# Mutating a nanobody against ENPP4

The target is human ENPP4: LPPKLLLVSFDGFRADYLKNYEFPHLQNFIKEGVLVEHVKNVFITKTFPNHYSIVTGLYEESHGIVANSMYDAVTKKHFSDSNDKDPFWWNEAVPIWVTNQLQENRSSAAAMWPGTDVPIHDTISSYFMNYNSSVSFEERLNNITMWLNNSNPPVTFATLYWEEPDASGHKYGPEDKENMSRVLKKIDDLIGDLVQRLKMLGLWENLNVIITSDHGMTQCSQDRLINLDSCIDHSYYTLIDLSPVAAILPKINRTEVYNKLKNCSPHMNVYLKEDIPNRFYYQHNDRIQPIILVADEGWTIVLNESSQKLGDHGYDNSLPSMHPFLAAHGPAFHKGYKHSTINIVDIYPMMCHILGLKPHPNNGTFGHTKCLLVDQWCI

The starting nanobody, numbered sequentially rather than by an antibody scheme: QVQLVESGGGLVQPGGSLRLSCVASGFTFSGSDYYAIGWFRQAPGKEREGLSSISGYSEGYTSYSDSVKGRFTISRDNAKNTVYLQMNSLKPEDTAVYYCAAGEYIRGSDYWTYDYWGQGTQVTVSS

The predicted pose of the binder on its target:
Amino acid sequence: LPPKLLLVSFDGFRADYLKNYEFPHLQNFIKEGVLVEHVKNVFITKTFPNHYSIVTGLYEESHGIVANSMYDAVTKKHFSDSNDKDPFWWNEAVPIWVTNQLQENRSSAAAMWPGTDVPIHDTISSYFMNYNSSVSFEERLNNITMWLNNSNPPVTFATLYWEEPDASGHKYGPEDKENMSRVLKKIDDLIGDLVQRLKMLGLWENLNVIITSDHGMTQCSQDRLINLDSCIDHSYYTLIDLSPVAAILPKINRTEVYNKLKNCSPHMNVYLKEDIPNRFYYQHNDRIQPIILVADEGWTIVLNESSQKLGDHGYDNSLPSMHPFLAAHGPAFHKGYKHSTINIVDIYPMMCHILGLKPHPNNGTFGHTKCLLVDQWCI
Amino acid sequence: QVQLVESGGGLVQPGGSLRLSCVASGFTFSGSDYYAIGWFRQAPGKEREGLSSISGYSEGYTSYSDSVKGRFTISRDNAKNTVYLQMNSLKPEDTAVYYCAAGEYIRGSDYWTYDYWGQGTQVTVSS
């Protein structure tokens, strides 16, 4: 029988939440499985890019989902969190659920994972839910478990996405211990429900489960604003994305726009596209705009004098506050093993190995994750 | 079409109490963590200030700003699709128009937006 894998993301789950809050259910999951304490995600550290990097093993410049807000100058198309369904945006890569369900006698299922309700290379997940934030975790889990248990051809790869703790991290900020404690306790209860449901359905012993996230969260403040309007007139550029990585499409000579911005704030780096640091792997795609602005951690780029943000992400991917974690359990994984760090792009070749799939060319390194797996020698 | 109607404002002496109500129509609030109703206020010449919020799921997660914590209590009655703000130990600086607002979170958003607002109810605290 082909091996089965469930990939779960809790959006915005900062790695150090595990040390700073109580997670009895997640800790039991880890005790019987594996933990990677820090996952180094891709820049920019935003939701859509990092979820696609997990399932493609590619840096953003290679898979084409370079931000949560994008503009393509050739086609004049716009991408946003509410306008994400055009396959054009997703077709620069092949996600693992497409590769999986094209195998003989296999299908894929998805509950809200970004991109799974879009036909990519004319292929949409065999079973999926259209995105709707009002659908409860229980209903998402019910659909996933039903599909894992009752489908022909069998579902061998499934994804499940949940919006917390990202939503609450934005709302309260990660330093709000009272509110974040309640949110994280609820998430731990949901993990407990997930495990219990899989056991009750007889799926637990033969299903590999990965619980991970796309990024962390840092505290924002009204005292840490960068007012773009005080540096440059709106008429000189088109704003594609604002904070914490602004994407600037000049309407006049690029050098003039750059010169107006370069001294705007000591808390913001201004890059011409060709000068973006190589360590970001964020340069070689036409969707990356000619000028980007990168705020320092906890700083917010605004057009006026105020911001509603109490927590945010999208900053430099070297920042520990931007890093999520990964935990896994199942027949492919060791029990009680901890690993310090992997790259988020490493998850894809590991998943391909578990599923017996030939990975597409990617940026991941299988060797970084092989110590997690029972069928591999760990050096 | 979402509608929110506040009531319960008025004149009260310092140290007194008021209870505001926010009746929602056009949606059922309970059962979703990603819908929230919040209370805000705006005094003349000042920016709108967030005071408290409650989510729709289960018991609902509540939050309070530092300026009202310990004095104000948010609650809800799901059968009436109504959210309340109990305001105790009122001070003259609590004088403002009080608004309820409803919002939704969508994946990939950078923050909560409150898209639906009531008309407001005036609270005046003076002797």

All structures and binding outcomes here are computed predictions, and none has been measured in an experiment.

## Tyr105Asp and Arg107Val

Does the nanobody gain or lose predicted affinity with Tyr105Asp and Arg107Val? Neither; it fares as poorly as the start, which remains the current lead. The mutations strip a ring and a positive charge from CDR3, but neither design docks reliably enough to compare contacts.

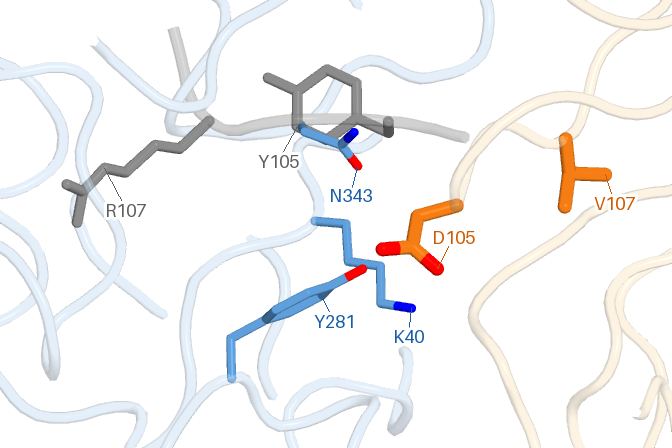
Arg107Val and Tyr105Asp, with the old binder overlaid on the new pose, old side chains gray, new ones orange, and target Lys40, Tyr281 and Asn343 blue. Throughout, dashed lines are the polar contacts of just the one model drawn; the text counts only contacts that most of the models share.

## Ser30Asp, Gly31Ser and Tyr57Ser

Is this triple mutant predicted to be affinity-enhancing, affinity-reducing or neutral? Neutral, so the current lead stays. Making CDR1 more polar and removing a CDR2 ring leaves the nanobody's placement uncertain.

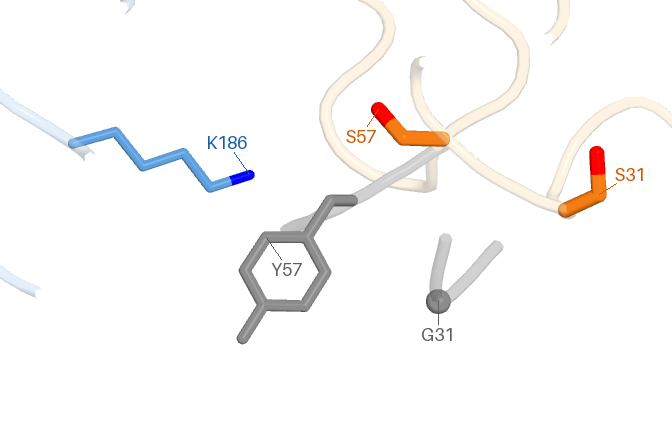
Tyr57Ser and Gly31Ser, with target Lys186.

## Tyr34Arg and Gly108Thr

Are Tyr34Arg and Gly108Thr bad news for predicted binding? No, it stays equally poor, and neither is kept. A positive charge in CDR1 and a branched residue in CDR3 yield no trustworthy interface.

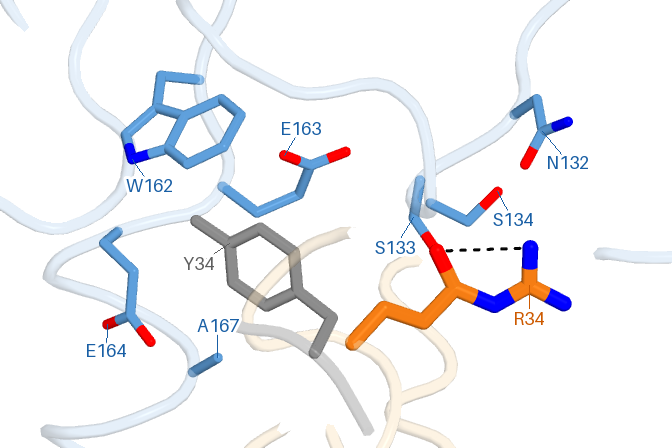
Tyr34Arg, with target Ser133, Trp162, Glu163 and Glu164.

## Tyr57Ser and Gly103Ser

Would dropping the Tyr57Ser and Gly103Ser mutant mean missing a better binder? No, it is predicted to bind about as poorly, and the current lead stands. With these serines in CDR2 and CDR3, the model still finds no convincing fit.

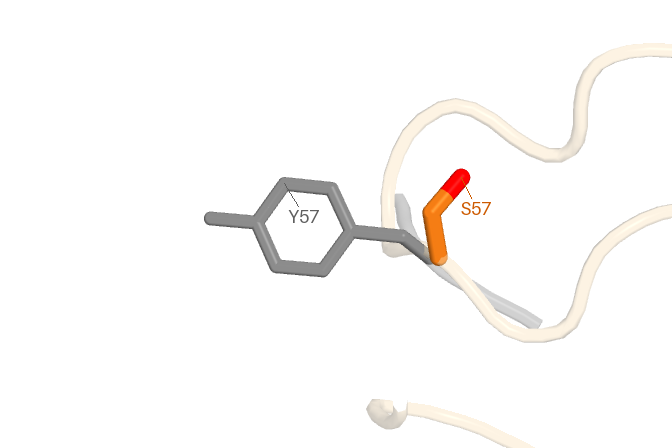
Tyr57Ser, with the old binder overlaid on the new pose and no target residue near enough to draw.

## Tyr57Ser and Tyr111His

Do Tyr57Ser and Tyr111His tighten or loosen the modelled complex? Neither, yet this mutant becomes the current lead and both mutations carry forward. Its docking remains unreliable, so no contact argues for either.

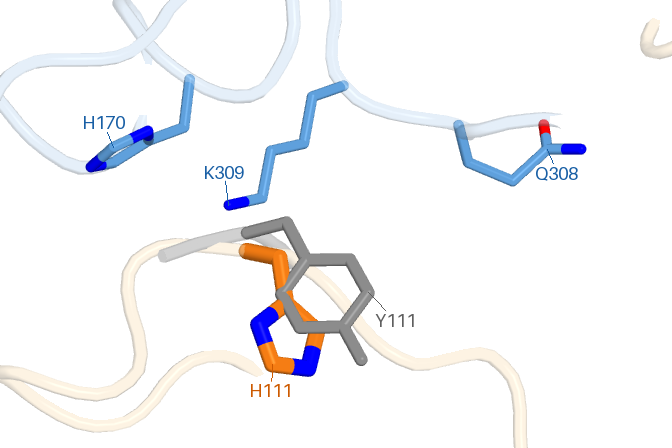
Tyr111His, with target His170, Gln308 and Lys309.

## Ser55Asp, Gly56Ser and His111Tyr

Does predicted affinity rise or fall with these three mutations? It stays just as poor, and the current lead is retained. Adding an acid and a serine to CDR2 while restoring the CDR3 tyrosine does not settle where the nanobody sits.

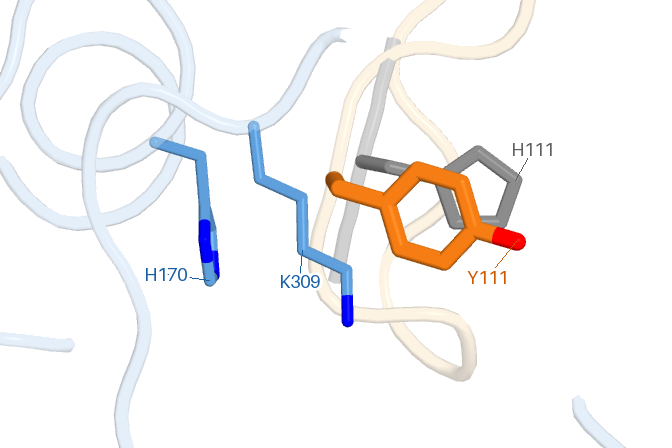
His111Tyr, with target His170 and Lys309.

## Tyr35Ser, Ser53Asp and Tyr61Phe

Would you class this combination as enhancing, reducing or neutral for predicted affinity? Strongly enhancing, and it becomes the current lead.

A credible interface now appears. In CDR2, Asp53 forms a salt bridge with target Lys171, while Phe61 rests against target Arg182 and Val183. Ser35 in CDR1 only grazes target Ser134. The charge pair plausibly anchors the loop, and losing the bulky Tyr35 may make room, but the three effects cannot be separated.

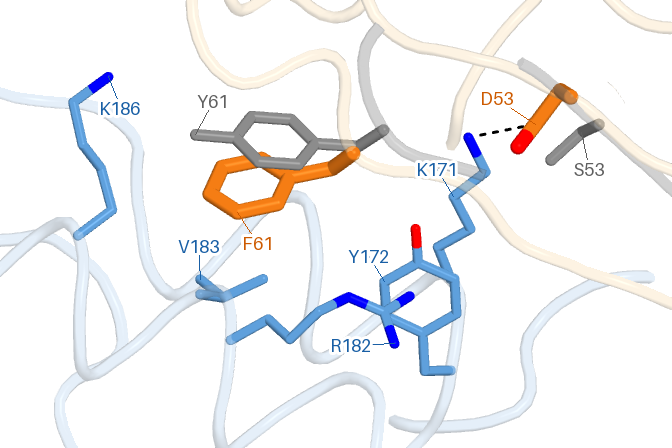
Tyr61Phe and Ser53Asp, with target Lys171, Tyr172, Arg182, Val183 and Lys186.

## Tyr34Phe, Ser55Tyr, Gly60Ser and Gly103Asp

Do these four mutations spell trouble for binding? No, predicted binding rises greatly, and all four enter the current lead.

Ser55 has no lasting target contact, whereas Tyr55 hydrogen-bonds to target Ser168 and lies against target Lys171 and Tyr172. A ring tipped with a hydroxyl suits this helix, which offers both packing surface and a polar partner. In CDR1, Phe34 gives up the tyrosine's hydrogen bonds but keeps its packing on target Ser133, Trp162, Glu163, Glu164 and Ala167. Binder positions 60 and 103 make no steady contact before or after.

Among other shifts, binder Thr62 gains a backbone hydrogen bond to target Tyr172, and binder Glu59 loses a salt bridge to target Lys186. Tyr55 is a plausible contributor, though it is not tested alone.

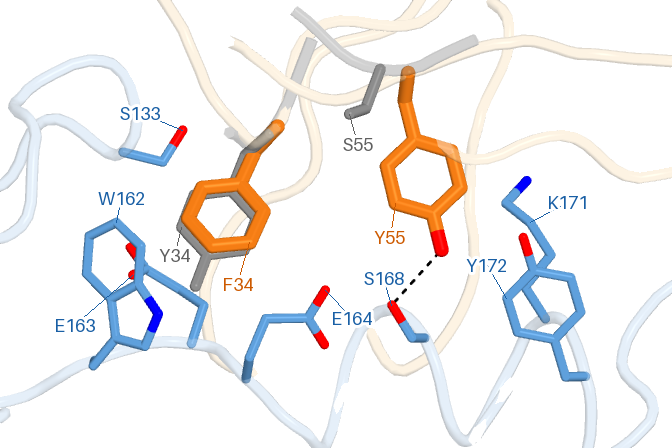
Tyr34Phe and Ser55Tyr, with target Trp162, Glu163, Ser168, Lys171 and Tyr172.

## Phe34Asn, Phe61Tyr, Thr62Met and Gly108His

If we discard this mutant, do we lose a better binder? No, discard it; predicted binding declines steeply.

The nanobody no longer docks convincingly. In the current lead, Phe34 covers the patch around target Trp162, Phe61 leans on the helix bearing target Arg182, and the backbones of Thr62 and Gly108 bond to target Tyr172 and Asn68, respectively. Losing the ring at 34 or crowding position 108 could be responsible, but all four sites change together.

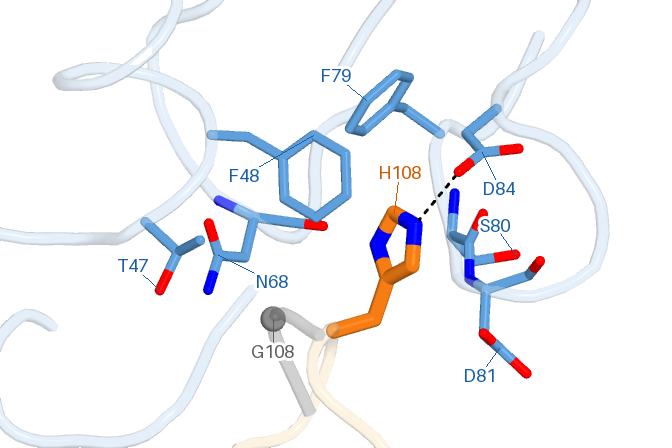
Gly108His, with target Phe48, Asn68, Asp81 and Asp84.

## Asp53Trp, Glu104Asn, Arg107Ile and Gly108His

In the model, does this set tighten or loosen the complex? It loosens it greatly and is not kept.

Again the placement becomes unreliable. Tryptophan cannot replace the salt bridge from Asp53 to target Lys171, and Glu104Asn shortens a side chain that bonds to target Ser133 and Ser134. In the current lead, Arg107 stretches along target Phe48, Pro114, Tyr131 and Tyr161 and pairs with target Asp84; isoleucine has neither that reach nor that charge. These losses, or the bulk of His108, could explain the decline.

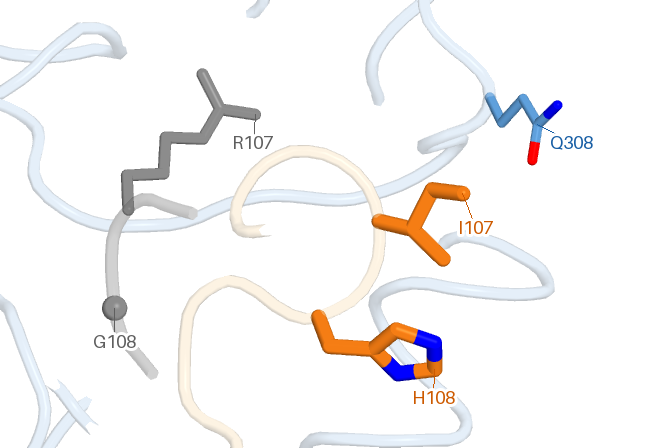
Arg107Ile and Gly108His, with the old binder overlaid on the new pose, and target Gln308.

## Gly56Ser, Ser57Gly and Asp103Gly

Does this mutant gain or lose predicted affinity? It loses affinity, so the current lead holds.

Direct contacts explain little: of the three positions, only Ser57 even brushes the target, at Lys186, and none holds a contact afterward. Elsewhere, the salt bridge to target Lys186 passes from binder Asp33 to Glu59, and binder Thr62 and Glu104 lose hydrogen bonds while Tyr55 gains one. A change in loop shape may be the cause.

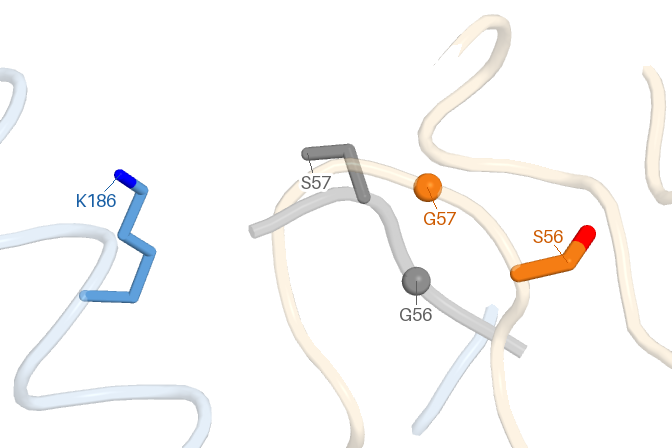
Ser57Gly and Gly56Ser, with target Lys186.

## Ser35Thr, Phe61Tyr, Asp103Gly, Ile106Val and Tyr114Phe

Are these mutations together expected to enhance affinity, reduce it or leave it alone? They enhance it slightly in the model, and all five join the current lead.

Tyr61 keeps a ring against target Arg182 and Val183, though no longer against Lys186. The smaller Val106 holds target Asp81 and Tyr131 but releases Ser82. Binder Thr35, Gly103 and Phe114 make no lasting contacts. The mutated residues thus offer no clear explanation, although new packing of binder Tyr105 on target Glu163 and binder Ser109 on target Asp81 may help.

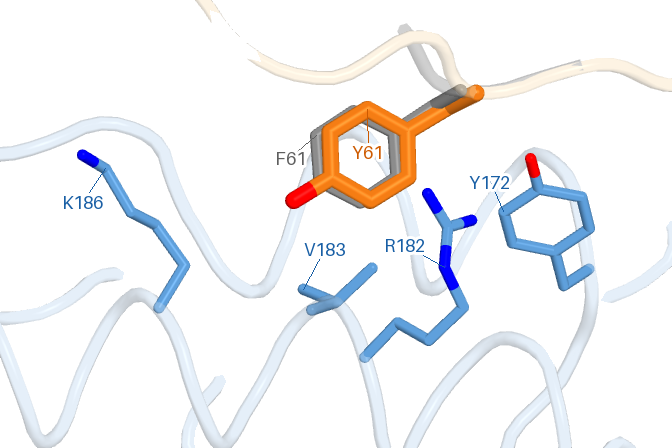
Phe61Tyr, with target Tyr172, Arg182, Val183 and Lys186.

## Val106Tyr, Gly108Asn and Asp110His

Is this CDR3 trio bad news for binding? Yes, predicted binding suffers badly, and the current lead stays.

Asp110 forms a salt bridge with target Lys46 and hydrogen bonds with target Asn68, His170 and His313. His110 still reaches this site but loses the salt bridge and the bonds to both histidines. Aspartate may therefore suit it better, despite the nearby target acids Asp166 and Asp312.

Tyr106 loses valine's packing and only skims target Asp81. Asn108 adds contacts with target Phe48, Ser80 and Asp81, but may strain a loop that favors glycine. The blame cannot be assigned to one mutation.

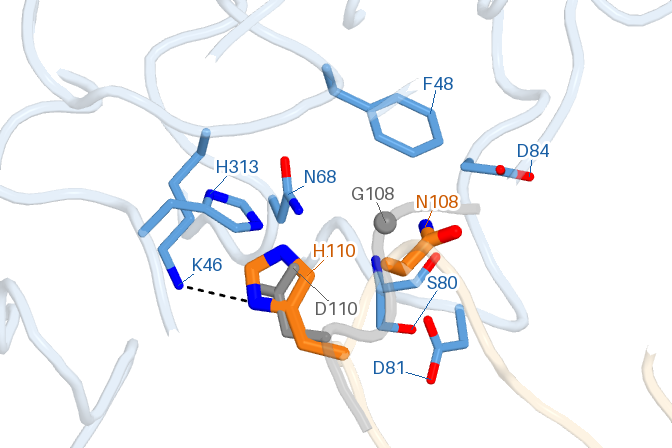
Asp110His and Gly108Asn, with target Lys46, Phe48, Asn68, Asp81 and His313.

## Gly31Ala, Ser57Arg, His111Glu and Phe114Tyr

Would leaving out this mutant mean overlooking a better binder? Yes, it is predicted to bind slightly better and becomes the current lead.

Where Ser57 has no steady contact, the longer Arg57 hydrogen-bonds to the backbone of target Ser134 and packs against target Ser136. Ala31 and Glu111, like their predecessors, only graze the target, and Tyr114 now brushes target Lys171. Arginine's reach could explain the small gain, though its effect is not isolated.

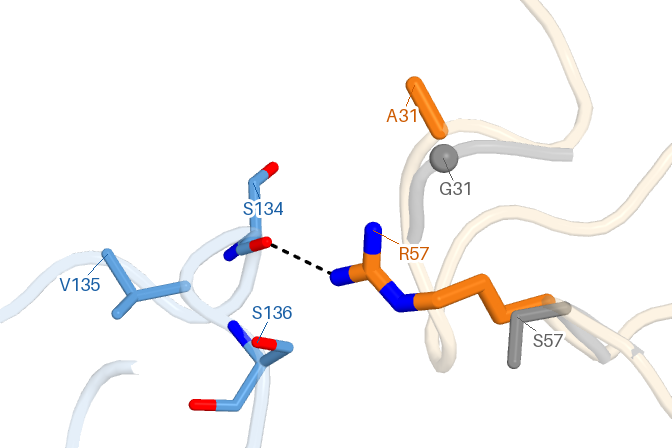
Ser57Arg and Gly31Ala, with target Ser134, Val135 and Ser136.

## Phe34Tyr

Does Phe34Tyr make the modelled complex tighter or looser? Neither; it is about the same, and Phe34 stays.

Both rings pack on the same target residues. The hydroxyl adds hydrogen bonds to target Trp162 and the backbone of target Glu164, perhaps only repaying the cost of shedding water. This single mutation suggests that the hydroxyl is optional.

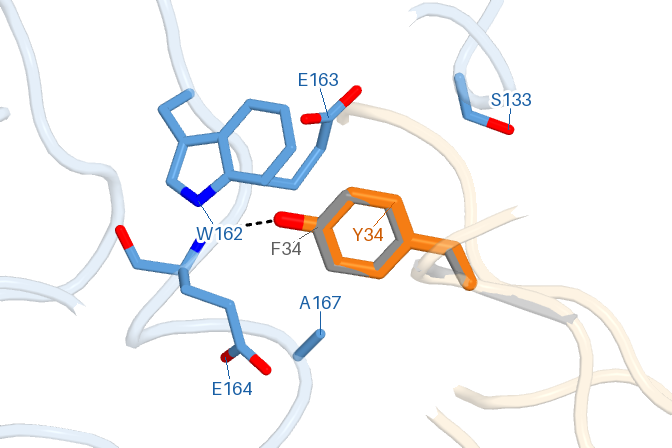
Phe34Tyr, with target Ser133, Trp162, Glu163, Glu164 and Ala167.

## Ser32Gln, Tyr61Asp and Gly108Asn

Is predicted affinity gained or lost with these mutations? It is lost, by a wide margin, and none is kept.

Yet each adds contacts. Gln32 gains a hydrogen bond to target Ser134. Asp61 forms salt bridges with target Arg182 and Lys186, but gives up the ring's packing on target Val183. Asn108 presses against target Phe48 and Asp81 and bonds to target Asp84. Meanwhile, binder Tyr55 loses its hold on target Ser168 and Lys171 and engages target Glu164. The new polar contacts may not repay the disturbed packing.

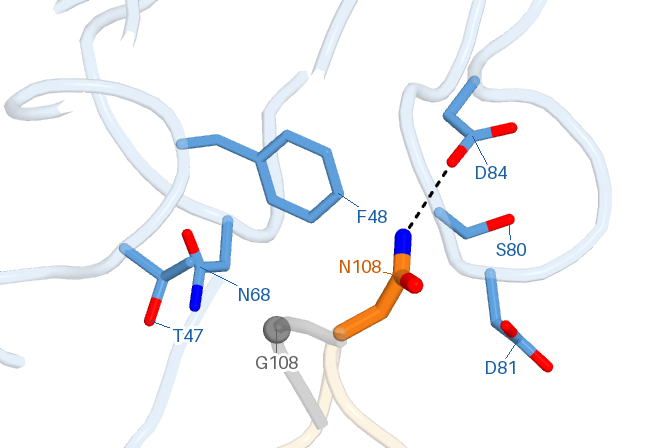
Gly108Asn, with target Phe48, Asn68, Asp81 and Asp84.

## What ENPP4 wants from a binder

The best design overall is the mutant that adds Gly31Ala, Ser57Arg, His111Glu and Phe114Tyr, predicted to bind far better than the start: QVQLVESGGGLVQPGGSLRLSCVASGFTFSASDFTAIGWFRQAPGKEREGLSDIYGRSESYTSYSDSVKGRFTISRDNAKNTVYLQMNSLKPEDTAVYYCAAGEYVRGSDEWTYDYWGQGTQVTVSS

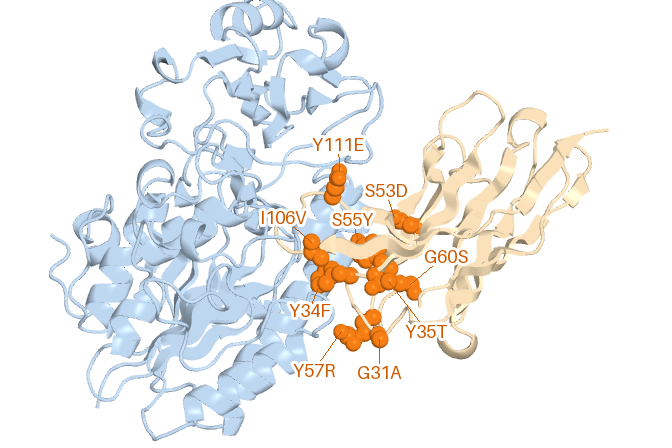
The whole final complex, with the target pale blue, the binder pale orange, and side chains that differ from the start as orange spheres.

The predictions favor three aromatic rings in CDR1 and CDR2: phenylalanine or tyrosine at 34 against target Trp162, tyrosine at 55 against target Lys171 and Tyr172, and either ring at 61 against target Arg182 and Val183. Binder Asp53 supplies the countercharge to target Lys171, and binder Arg57 may add a little through its reach.

In CDR3, they favor a long, positive Arg107 paired with target Asp84, a small Gly108 beside target Asn68, and an acidic Asp110 at target Lys46. Binder Tyr105 and Trp112 add packing around target Ala167.

They disfavor mutants that remove these rings or salt bridges. Once an interface exists, every mutant that enlarges Gly108 also fares far worse, though always alongside other mutations. Extra polar contacts alone are no guarantee of better predicted binding.